# A helical minibinder against an archaeal AbrB/MazE/SpoVT family protein

The target was an archaeal protein containing a DNA-binding domain of the AbrB/MazE/SpoVT family, and the sequence used may represent only part of it.

Target sequence: MPQLVKGGKHVYGWSKVGQTGTVAVPDEALKDYNLKPPSKVILMTASKRSGGFAITTPSLLRNSKLSVILDKMPRLAEFQLPEGEPVKMATKTYCWVKLNSNKTFNVPLETLNKYGVNAGDQLLLVRGSGLALAFIVKGSLIEEARKHVSLPTFN

Starting binder, a 92-residue minibinder: MSDKKELEEKAKKLLSELFKQYAEDKKGDGEDDKYFQLLVYILERVFDMEIEGEIDKEEVRSMIKELEKYAKHFDPKIVNFLIRLLEKLLKQ

Predicted complex (target, then binder):
């Protein structure tokens, strides 16, 4: 199946948020971000333009400009907060969740709402960089992706 | 190529040391970490632009001005690196 690519971005497809906040990650994205379920991921607020959230890991963040944020949030960085508990720093909300062996993670609906995401929402999965996998809800890429009926939906 | 990666690794280490020193110096006075919040804000916005693959040049210029305004509160090496990083985004 051809993949939508625009401006250096790679679109994997859609992920539909389950009734209890379950979100699937496709194999191609797992490989691209070196995510090896079962594991743990950090969520962070995506940009205002896209809405939604992105997932990353302490390993990916340590190789980025954002590594210093982990020093300010050691309980998040060491996964010592309750799973799914939101922590705010500057403009973004962070949490961590388990990435299960079935390649899904579950976010409490209350926490998902802080990312502008509700149960049943369709999230577009986008790679703009190797630092975080984005799950976006709005913007021009969403409008373009809706025209591509061949894009897969992951559950 | 290798020089670019080496510079980024040095900057990452300097930023990490700055944040540790800033947090240590400001223990018991959380209200003075607004300068730390500026650095976090700048990094969060750069990260957003990298994720989206789109650069908001007016916001980048605003971040440069804000960083210059408060430059005296940071190690000059950190300020110079961040300004150069932001200026590279303007040239894309």
């Amino acid at each position: 199946m051809p993949q939508l690519v625009k401006g250096g971005k790679h679109v994997y497809g859609w992920s539909k948020v389950g009734q209890t906040g379950t979100v699937a990650v496709p194999d191609e994205a797992l490989k691209d971000y070196n995510l090896k379920p079962p594991s743990k991921v950090i969520l962070m607020t995506a940009s205002k333009r896209s809405g939604g959230f992105a997932i990353t890991t302490p390993s990916l963040l340590r190789n980025s400009k954002l590594s210093v944020i982990l020093d300010k949030m050691p309980r998040l960085a060491e996964f010592q907060l309750p799973e799914g508990e939101p922590v705010k720093m500057a403009t973004k909300t962070y949490c961590w969740v388990k990435l299960n062996s079935n390649k899904t993670f579950n976010v409490p609906l209350e926490t998902l709402n802080k990312y502008g995401v509700n149960a049943g929402d369709q999230l577009l999965l986008v790679r703009g960089s190797g630092l975080a996998l984005a799950f976006i809800v709005k913007g021009s890429l969403i409008e373009e992706a809706r025209k591509h009926v061949s894009l897969p939906t992951f559950n | 190529m290798s020089d670019k990666k080496e510079l980024e690794e040095k900057a990452k280490k300097l930023l990490s040391e700055l944040f540790k020193q800033y947090a240590e110096d400001k223990k018991g006075d959380g209200e003075d970490d607004k300068y730390f919040q500026l650095l976090v804000y700048i990094l969060e916005r750069v990260f957003d632009m990298e994720i989206e693959g789109e650069i908001d040049k007016e916001e980048v210029r605003s971040m440069i001005k804000e960083l210059e305004k408060y430059a005296k509160h940071f190690d000059p090496k950190i300020v110079n690196f961040l300004i150069r990083l932001l200026e590279k985004l303007l040239k894309q």

The site on the target combined a helical stretch from Lys65 to Lys72, strand residues including Met44, Met89, Lys92 and Tyr94, and loops bearing Lys9, Ser47, Arg49, Ala90, Thr91, Ser129 and Leu131. All structures and all effects of sequence changes were computed, and none was measured. Each variant was made from the running best, initially the starting binder, and compared with it.

## Polar contacts of helix 2

With Glu50→Thr + Leu85→Ile, recognition of the target was predicted to deteriorate. Glu50, in binder helix 2, had formed a salt bridge with target Lys65, while Leu85 in helix 4 lay against the same lysine. The variant could not be placed on the target with confidence. Threonine lacks the reach and charge of glutamate, which may have mattered, but neither substitution was tested alone.

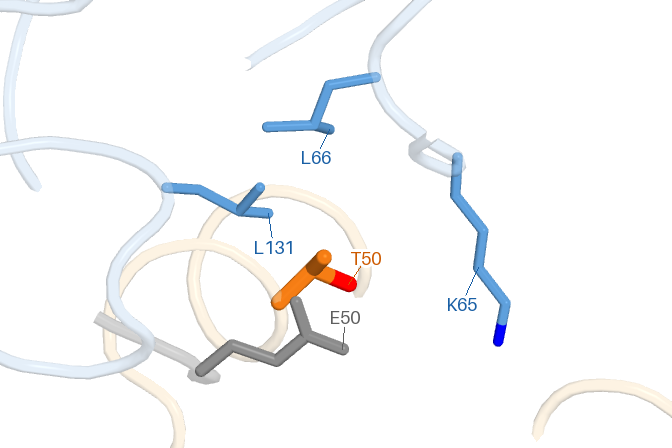
Glu50→Thr beside target Lys65, Leu66 and Leu131, with the old side chain in gray, the new one in orange and the target's residues in blue. Here and below, any dashes link polar atoms that lie close in one sampled model; only those that persist from model to model count as bonds in the text.

The computed outcome of Lys20→His + Glu44→Ile was a less stable complex. Lys20 in helix 1 had made no consistent contact, whereas Glu44 in helix 2 had hydrogen-bonded to target Thr91 and Tyr94 and rested against Lys92. Isoleucine cannot form such side-chain bonds, making position 44 the likelier cause, although no reliable binding mode emerged to confirm this.

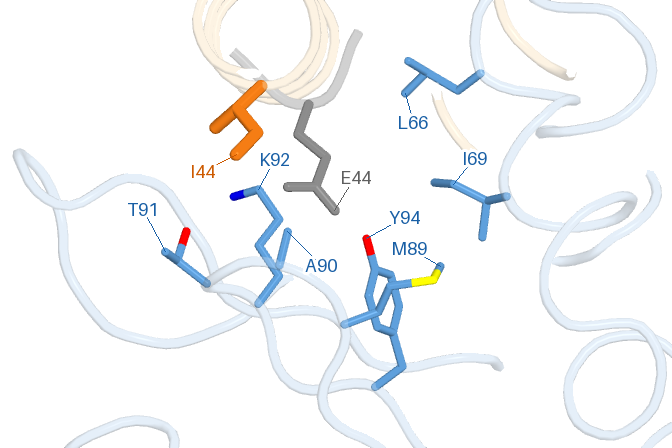
Glu44→Ile with target Thr91, Lys92, Tyr94 and their neighbours.

For Glu44→Arg alone, the prediction was likely worse binding, again with no dependable placement. Arginine donates hydrogen bonds where glutamate accepts them, and it would bring positive charge toward target Lys92. Both replacements at position 44 were thus consistent with a need for an acceptor near Thr91. The starting binder remained the running best.

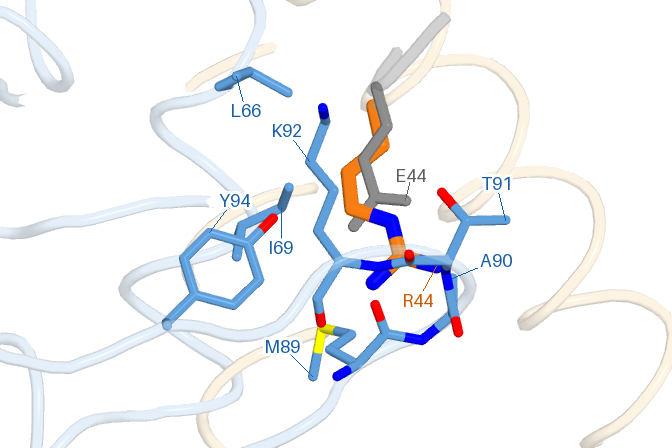
Glu44→Arg near target Thr91, Lys92 and Tyr94, with the variant laid onto the earlier design's pose.

## Helix 1 and the loop after helix 2

When Phe19→Tyr was made, predicted recognition improved. Phe19 in helix 1 had lain against target Val68. Tyr19 instead met Met89 and Ala90, and binder Tyr22 also reached Ala90. Tyrosine keeps an aromatic face for packing while its hydroxyl tolerates water, which may have suited this edge of the site. The variant became the running best.

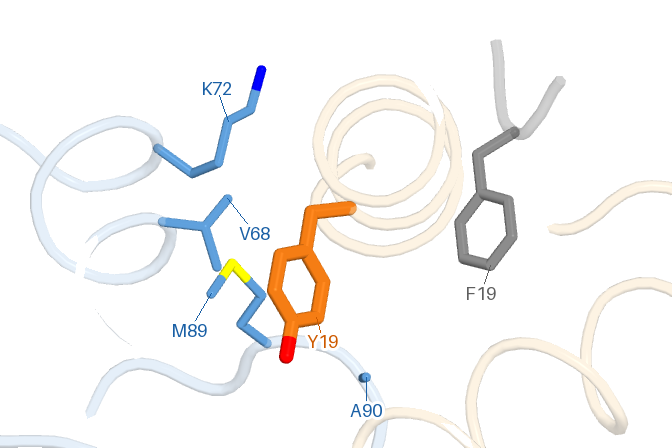
Phe19→Tyr among target Val68, Lys72, Met89 and Ala90, with the old binder laid onto the new pose.

Gly53→Asn left the computed stability of the complex essentially unchanged. Gly53, in the loop after helix 2, had only grazed target Ser129. Asparagine settled against Gly128 and Ser129, and binder Glu50 gained contact with Leu131. The position evidently had room for a side chain, but the added contacts brought no clear benefit and the substitution was not retained here.

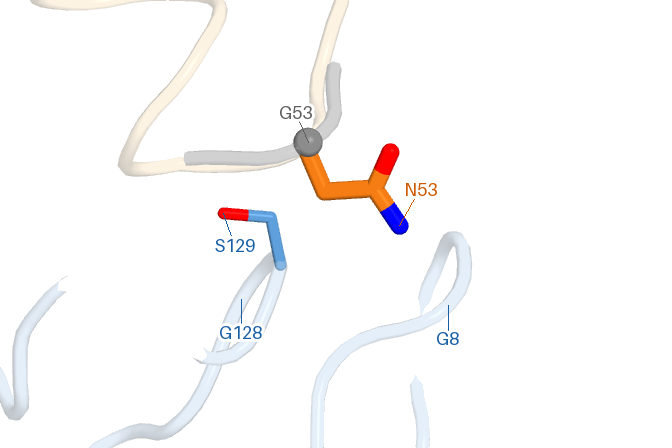
Gly53→Asn beside target Gly8, Gly128 and Ser129.

For Ser16→Asn, the model pointed to weaker binding. Ser16 in helix 1 had hydrogen-bonded to target Lys72, whereas asparagine leaned on Val68, and binder Tyr19 lost its contact with Ala90. A larger polar group against a hydrophobic side chain may have disturbed the seating of the helix. Serine was kept.

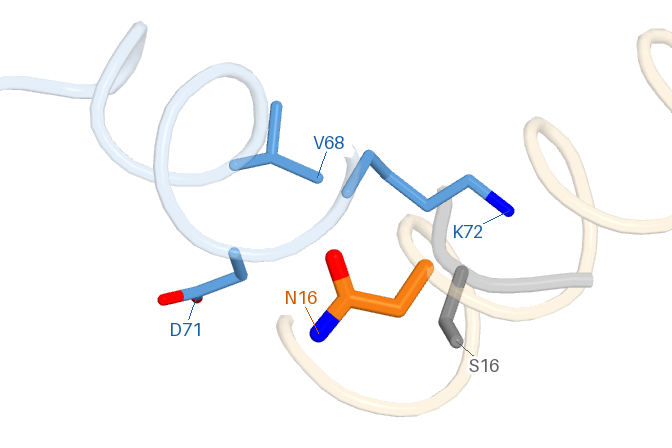
Ser16→Asn near target Val68, Asp71 and Lys72.

With Glu8→Asp + Gln37→Met, recognition was expected to improve. Neither original residue had engaged the target consistently. Asp8 in helix 1 now lay against target Lys65 and formed a salt bridge with it, while Met37 in helix 2 only brushed Ala90 and Thr91. Binder Lys12 gained contact with Lys65 and a hydrogen bond to Ser67, although Asp48 lost its packing against Ser47 and binder Lys4 came near the like charge of Lys65. The new salt bridge offered a plausible explanation, but the contributions were not separated. Both substitutions entered the running best.

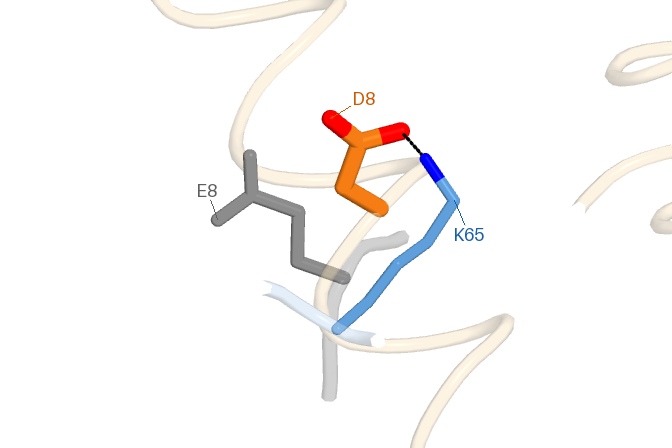
Glu8→Asp beside target Lys65, with the old binder laid onto the new pose.

## The nonpolar faces of helices 1 and 2

The modelled effect of Ile51→Tyr was a strong destabilization of the complex. Ile51 in helix 2 had packed against target Met44 and Leu66, with its backbone hydrogen-bonded to Ser129. Tyrosine kept Leu66 and reached Leu131 but gave up Met44. The bond between the backbones of residue 51 and Ser129 disappeared, as did the backbone bond from binder Glu50 to Ser129. The ring was probably too large to sit here while the two chains stayed close, and isoleucine was kept.

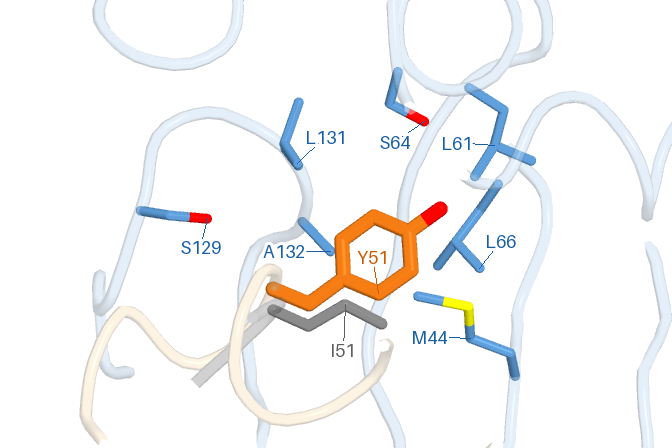
Ile51→Tyr among target Met44, Leu66, Ser129, Leu131 and nearby residues.

For Ala23→Leu + Leu43→Lys, the prediction was much worse binding. In the running best, neither Ala23 in helix 1 nor Leu43 in helix 2 had held a stable contact. Leu23 made none either, but Lys43 lay against target Lys65 and the binder shifted. Its Phe36 met Val68, Lys72 and Met89, while Asp8 lost the salt bridge to Lys65. Repulsion between the lysines was a reasonable suspect, though the larger residue at position 23 could also have altered the binder's own packing. The pair was discarded.

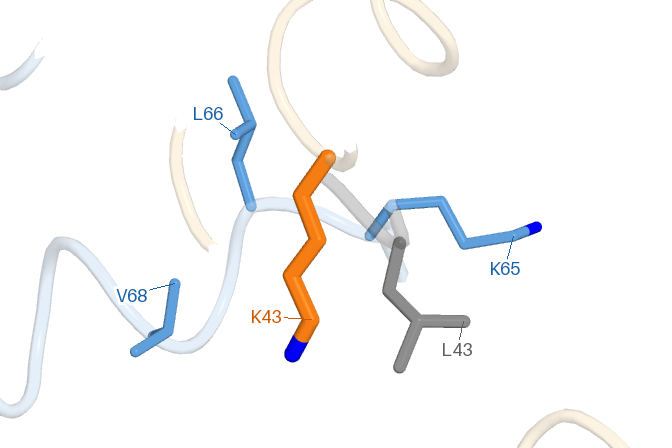
Leu43→Lys near target Lys65, Leu66 and Val68, with the old binder laid onto the new pose.

When Tyr19→Asp + Lys20→Tyr was introduced, predicted recognition deteriorated sharply. Tyr19 had covered target Lys72, Met89 and Ala90, whereas Lys20 had scarcely reached Lys72. The variant had no trustworthy position on the target. Exchanging a ring for a short, charged side chain probably removed useful hydrophobic contact, and a tyrosine one position along did not make up for it. Neither substitution was kept.

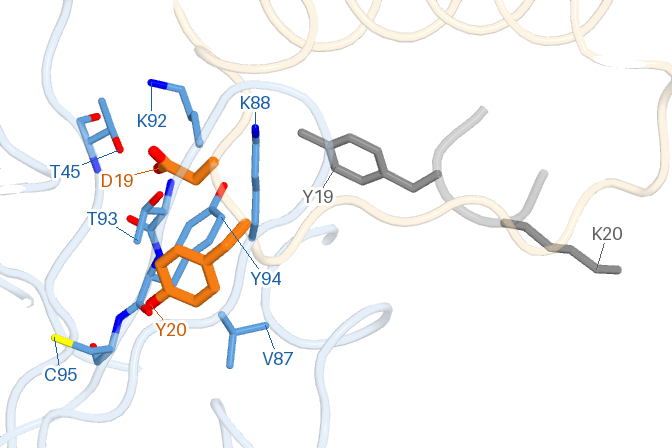
Tyr19→Asp + Lys20→Tyr near target Val87, Lys88, Lys92 and Tyr94, with the variant laid onto the earlier design's pose.

## The target helix and the flanking loops

Asp8→Glu + Asp56→Glu was computed to destabilize the complex greatly. Both acids kept their salt bridges, residue 8 with target Lys65 and loop residue 56 with Arg49, against which Glu56 also packed. Elsewhere, binder Ile51 lost Met44 and took over contact with Leu131 from Glu50. The longer side chains may have nudged the binder out of register, but the contacts did not fully explain so large an effect. Both aspartates stayed.

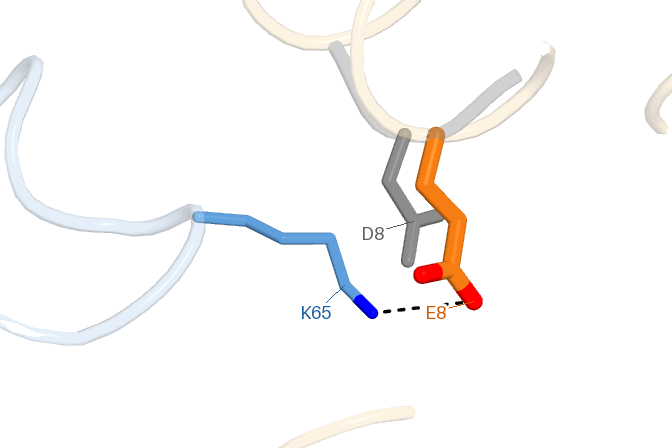
Asp8→Glu beside target Lys65.

For Lys12→Gln + Gly53→Leu, far weaker binding was expected. Lys12 had hydrogen-bonded to target Ser67, whereas glutamine bonded to the backbone of Ser64 and Lys65 while still lying against Lys65. Leu53 packed against Gly128 and Ser129, where glycine had made only glancing contact. Binder Leu15 gained Val68 and Ile51 gained Leu131, but Ile51 again left Met44, and Glu50 lost both Leu131 and its backbone bond to Ser129. Either substitution could have caused this loosening at the end of helix 2, and both were dropped.

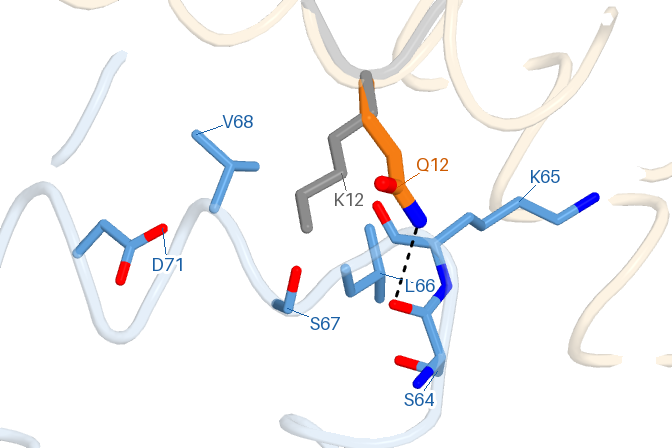
Lys12→Gln along target residues Ser64 to Val68 and Asp71.

With Phe47→Leu + Gly53→Asn, predicted recognition improved. Leu47 in helix 2 preserved the contacts of phenylalanine with target Lys65 and Leu66, and Asn53 again lay against Gly128 and Ser129. In helix 1, Lys12 gained packing against Ser67 and a salt bridge with Asp71, and Leu15 reached Val68. Because Gly53→Asn had been neutral alone, the smaller residue at position 47 may have let helix 1 settle closer. That test had used an earlier background, however, so a joint effect remained possible. This variant became the running best.

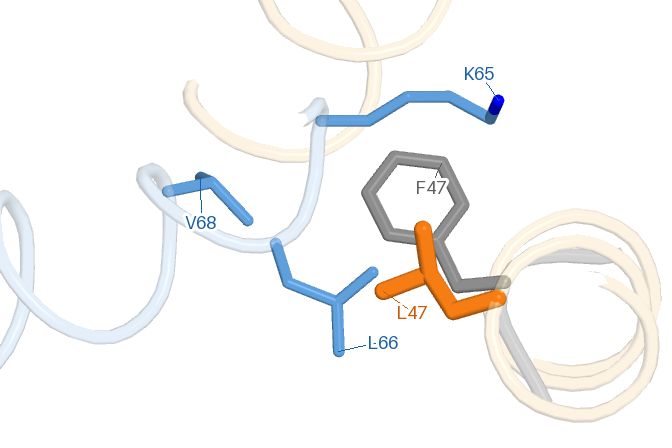
Phe47→Leu beside target Lys65, Leu66 and Val68.

The predicted outcome of Ser16→Asn + Leu67→Ala was a much less stable complex. Ser16 had only skimmed target Val68 and Lys72, and asparagine once more pressed on Val68. Binder Lys12 lost its packing against Ser67 and Val68, although Glu44 gained a hydrogen bond to the Thr91 backbone. Binder position 67, in helix 3, had no lasting target contact as either residue, but alanine may have weakened the fold. The result agreed with the earlier penalty for Asn16, and the pair was set aside.

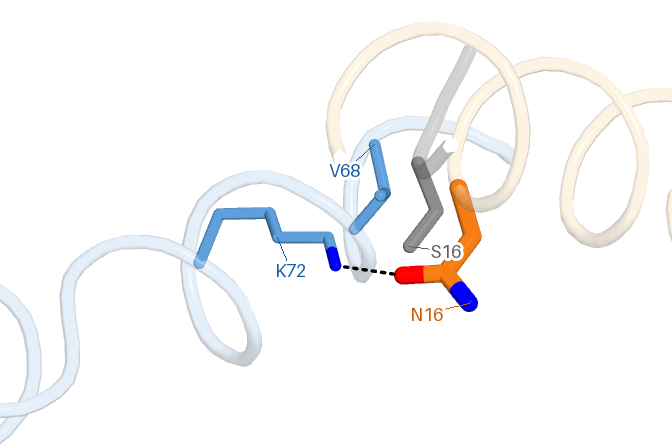
Ser16→Asn beside target Val68 and Lys72.

For Asp56→Asn, the prediction was little or no change in binding. The salt bridge from this loop residue to target Arg49 gave way to a marginal contact. The ion pair therefore seemed to contribute little, as is common where charges are exposed to water. The running best was unchanged.

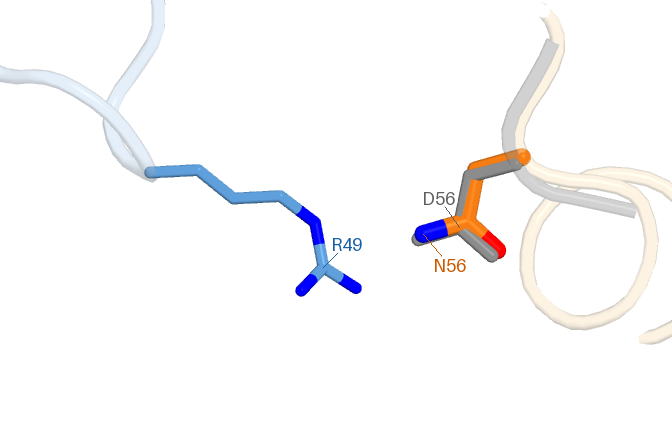
Asp56→Asn beside target Arg49.

With Ser2→Leu, recognition was expected to continue about as before. Neither residue at this position in the binder's N-terminal loop engaged the target steadily, so the added hydrophobic surface presumably had no partner. Serine was retained.

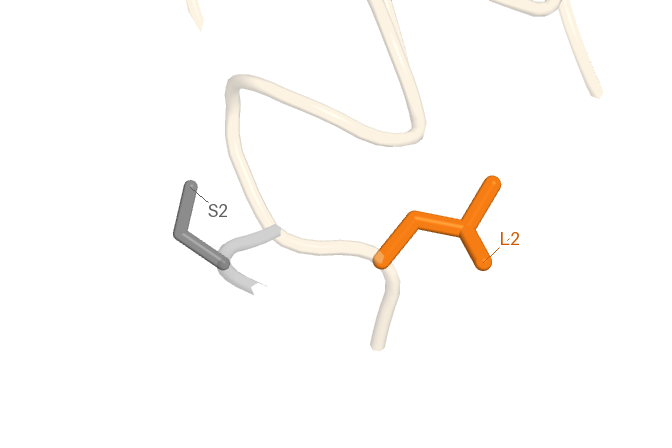
Ser2→Leu, with the old binder laid onto the new pose and no target residue close enough to be drawn.

## The interface as a whole

The best design overall carried Glu8→Asp + Phe19→Tyr + Gln37→Met + Phe47→Leu + Gly53→Asn. It was predicted to bind far better than the starting binder, and its interface was modelled with confidence.

Final binder: MSDKKELDEKAKKLLSELYKQYAEDKKGDGEDDKYFMLLVYILERVLDMEIENEIDKEEVRSMIKELEKYAKHFDPKIVNFLIRLLEKLLKQ

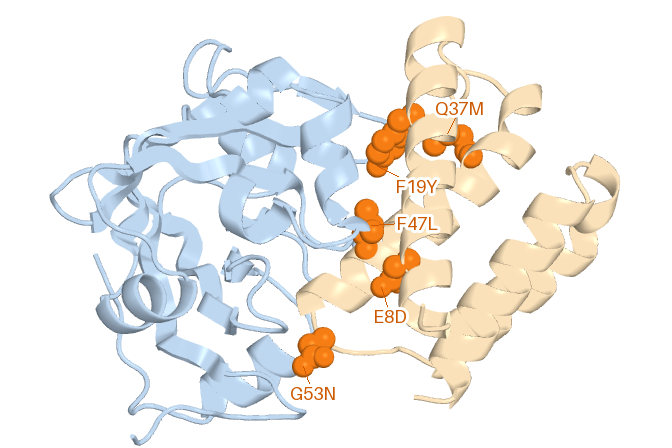
The whole final complex, with the target in pale blue, the binder in pale orange and the side chains that differ from the start as orange spheres.

The predictions favored two binder helices laid across the target's helical stretch and neighbouring loops. In helix 1, they favored tyrosine at position 19 over target Val68, Lys72, Met89 and Ala90, and a small serine at position 16. Asp8 paired with Lys65 and Lys12 with Ser67 and Asp71, although these two positions were varied only alongside others.

In helix 2, the favored residues were aliphatic and of moderate size: Leu47 against target Lys65 and Leu66, and Ile51 against Met44 and Leu66, with its backbone bonded to Ser129. Around them lay acidic side chains, with Glu44 at Thr91, Glu50 at Lys65 and the untested Asp48 at Lys92. The following loop accommodated asparagine at position 53 and did not need a charge at 56.

The clearest substitutions to avoid, by prediction, were a bulky ring at position 51, arginine at 44 and asparagine at 16. Paired substitutions also cautioned against losing the ring at 19, placing lysine at 43 beside target Lys65, and lengthening the acids at 8 and 56 together.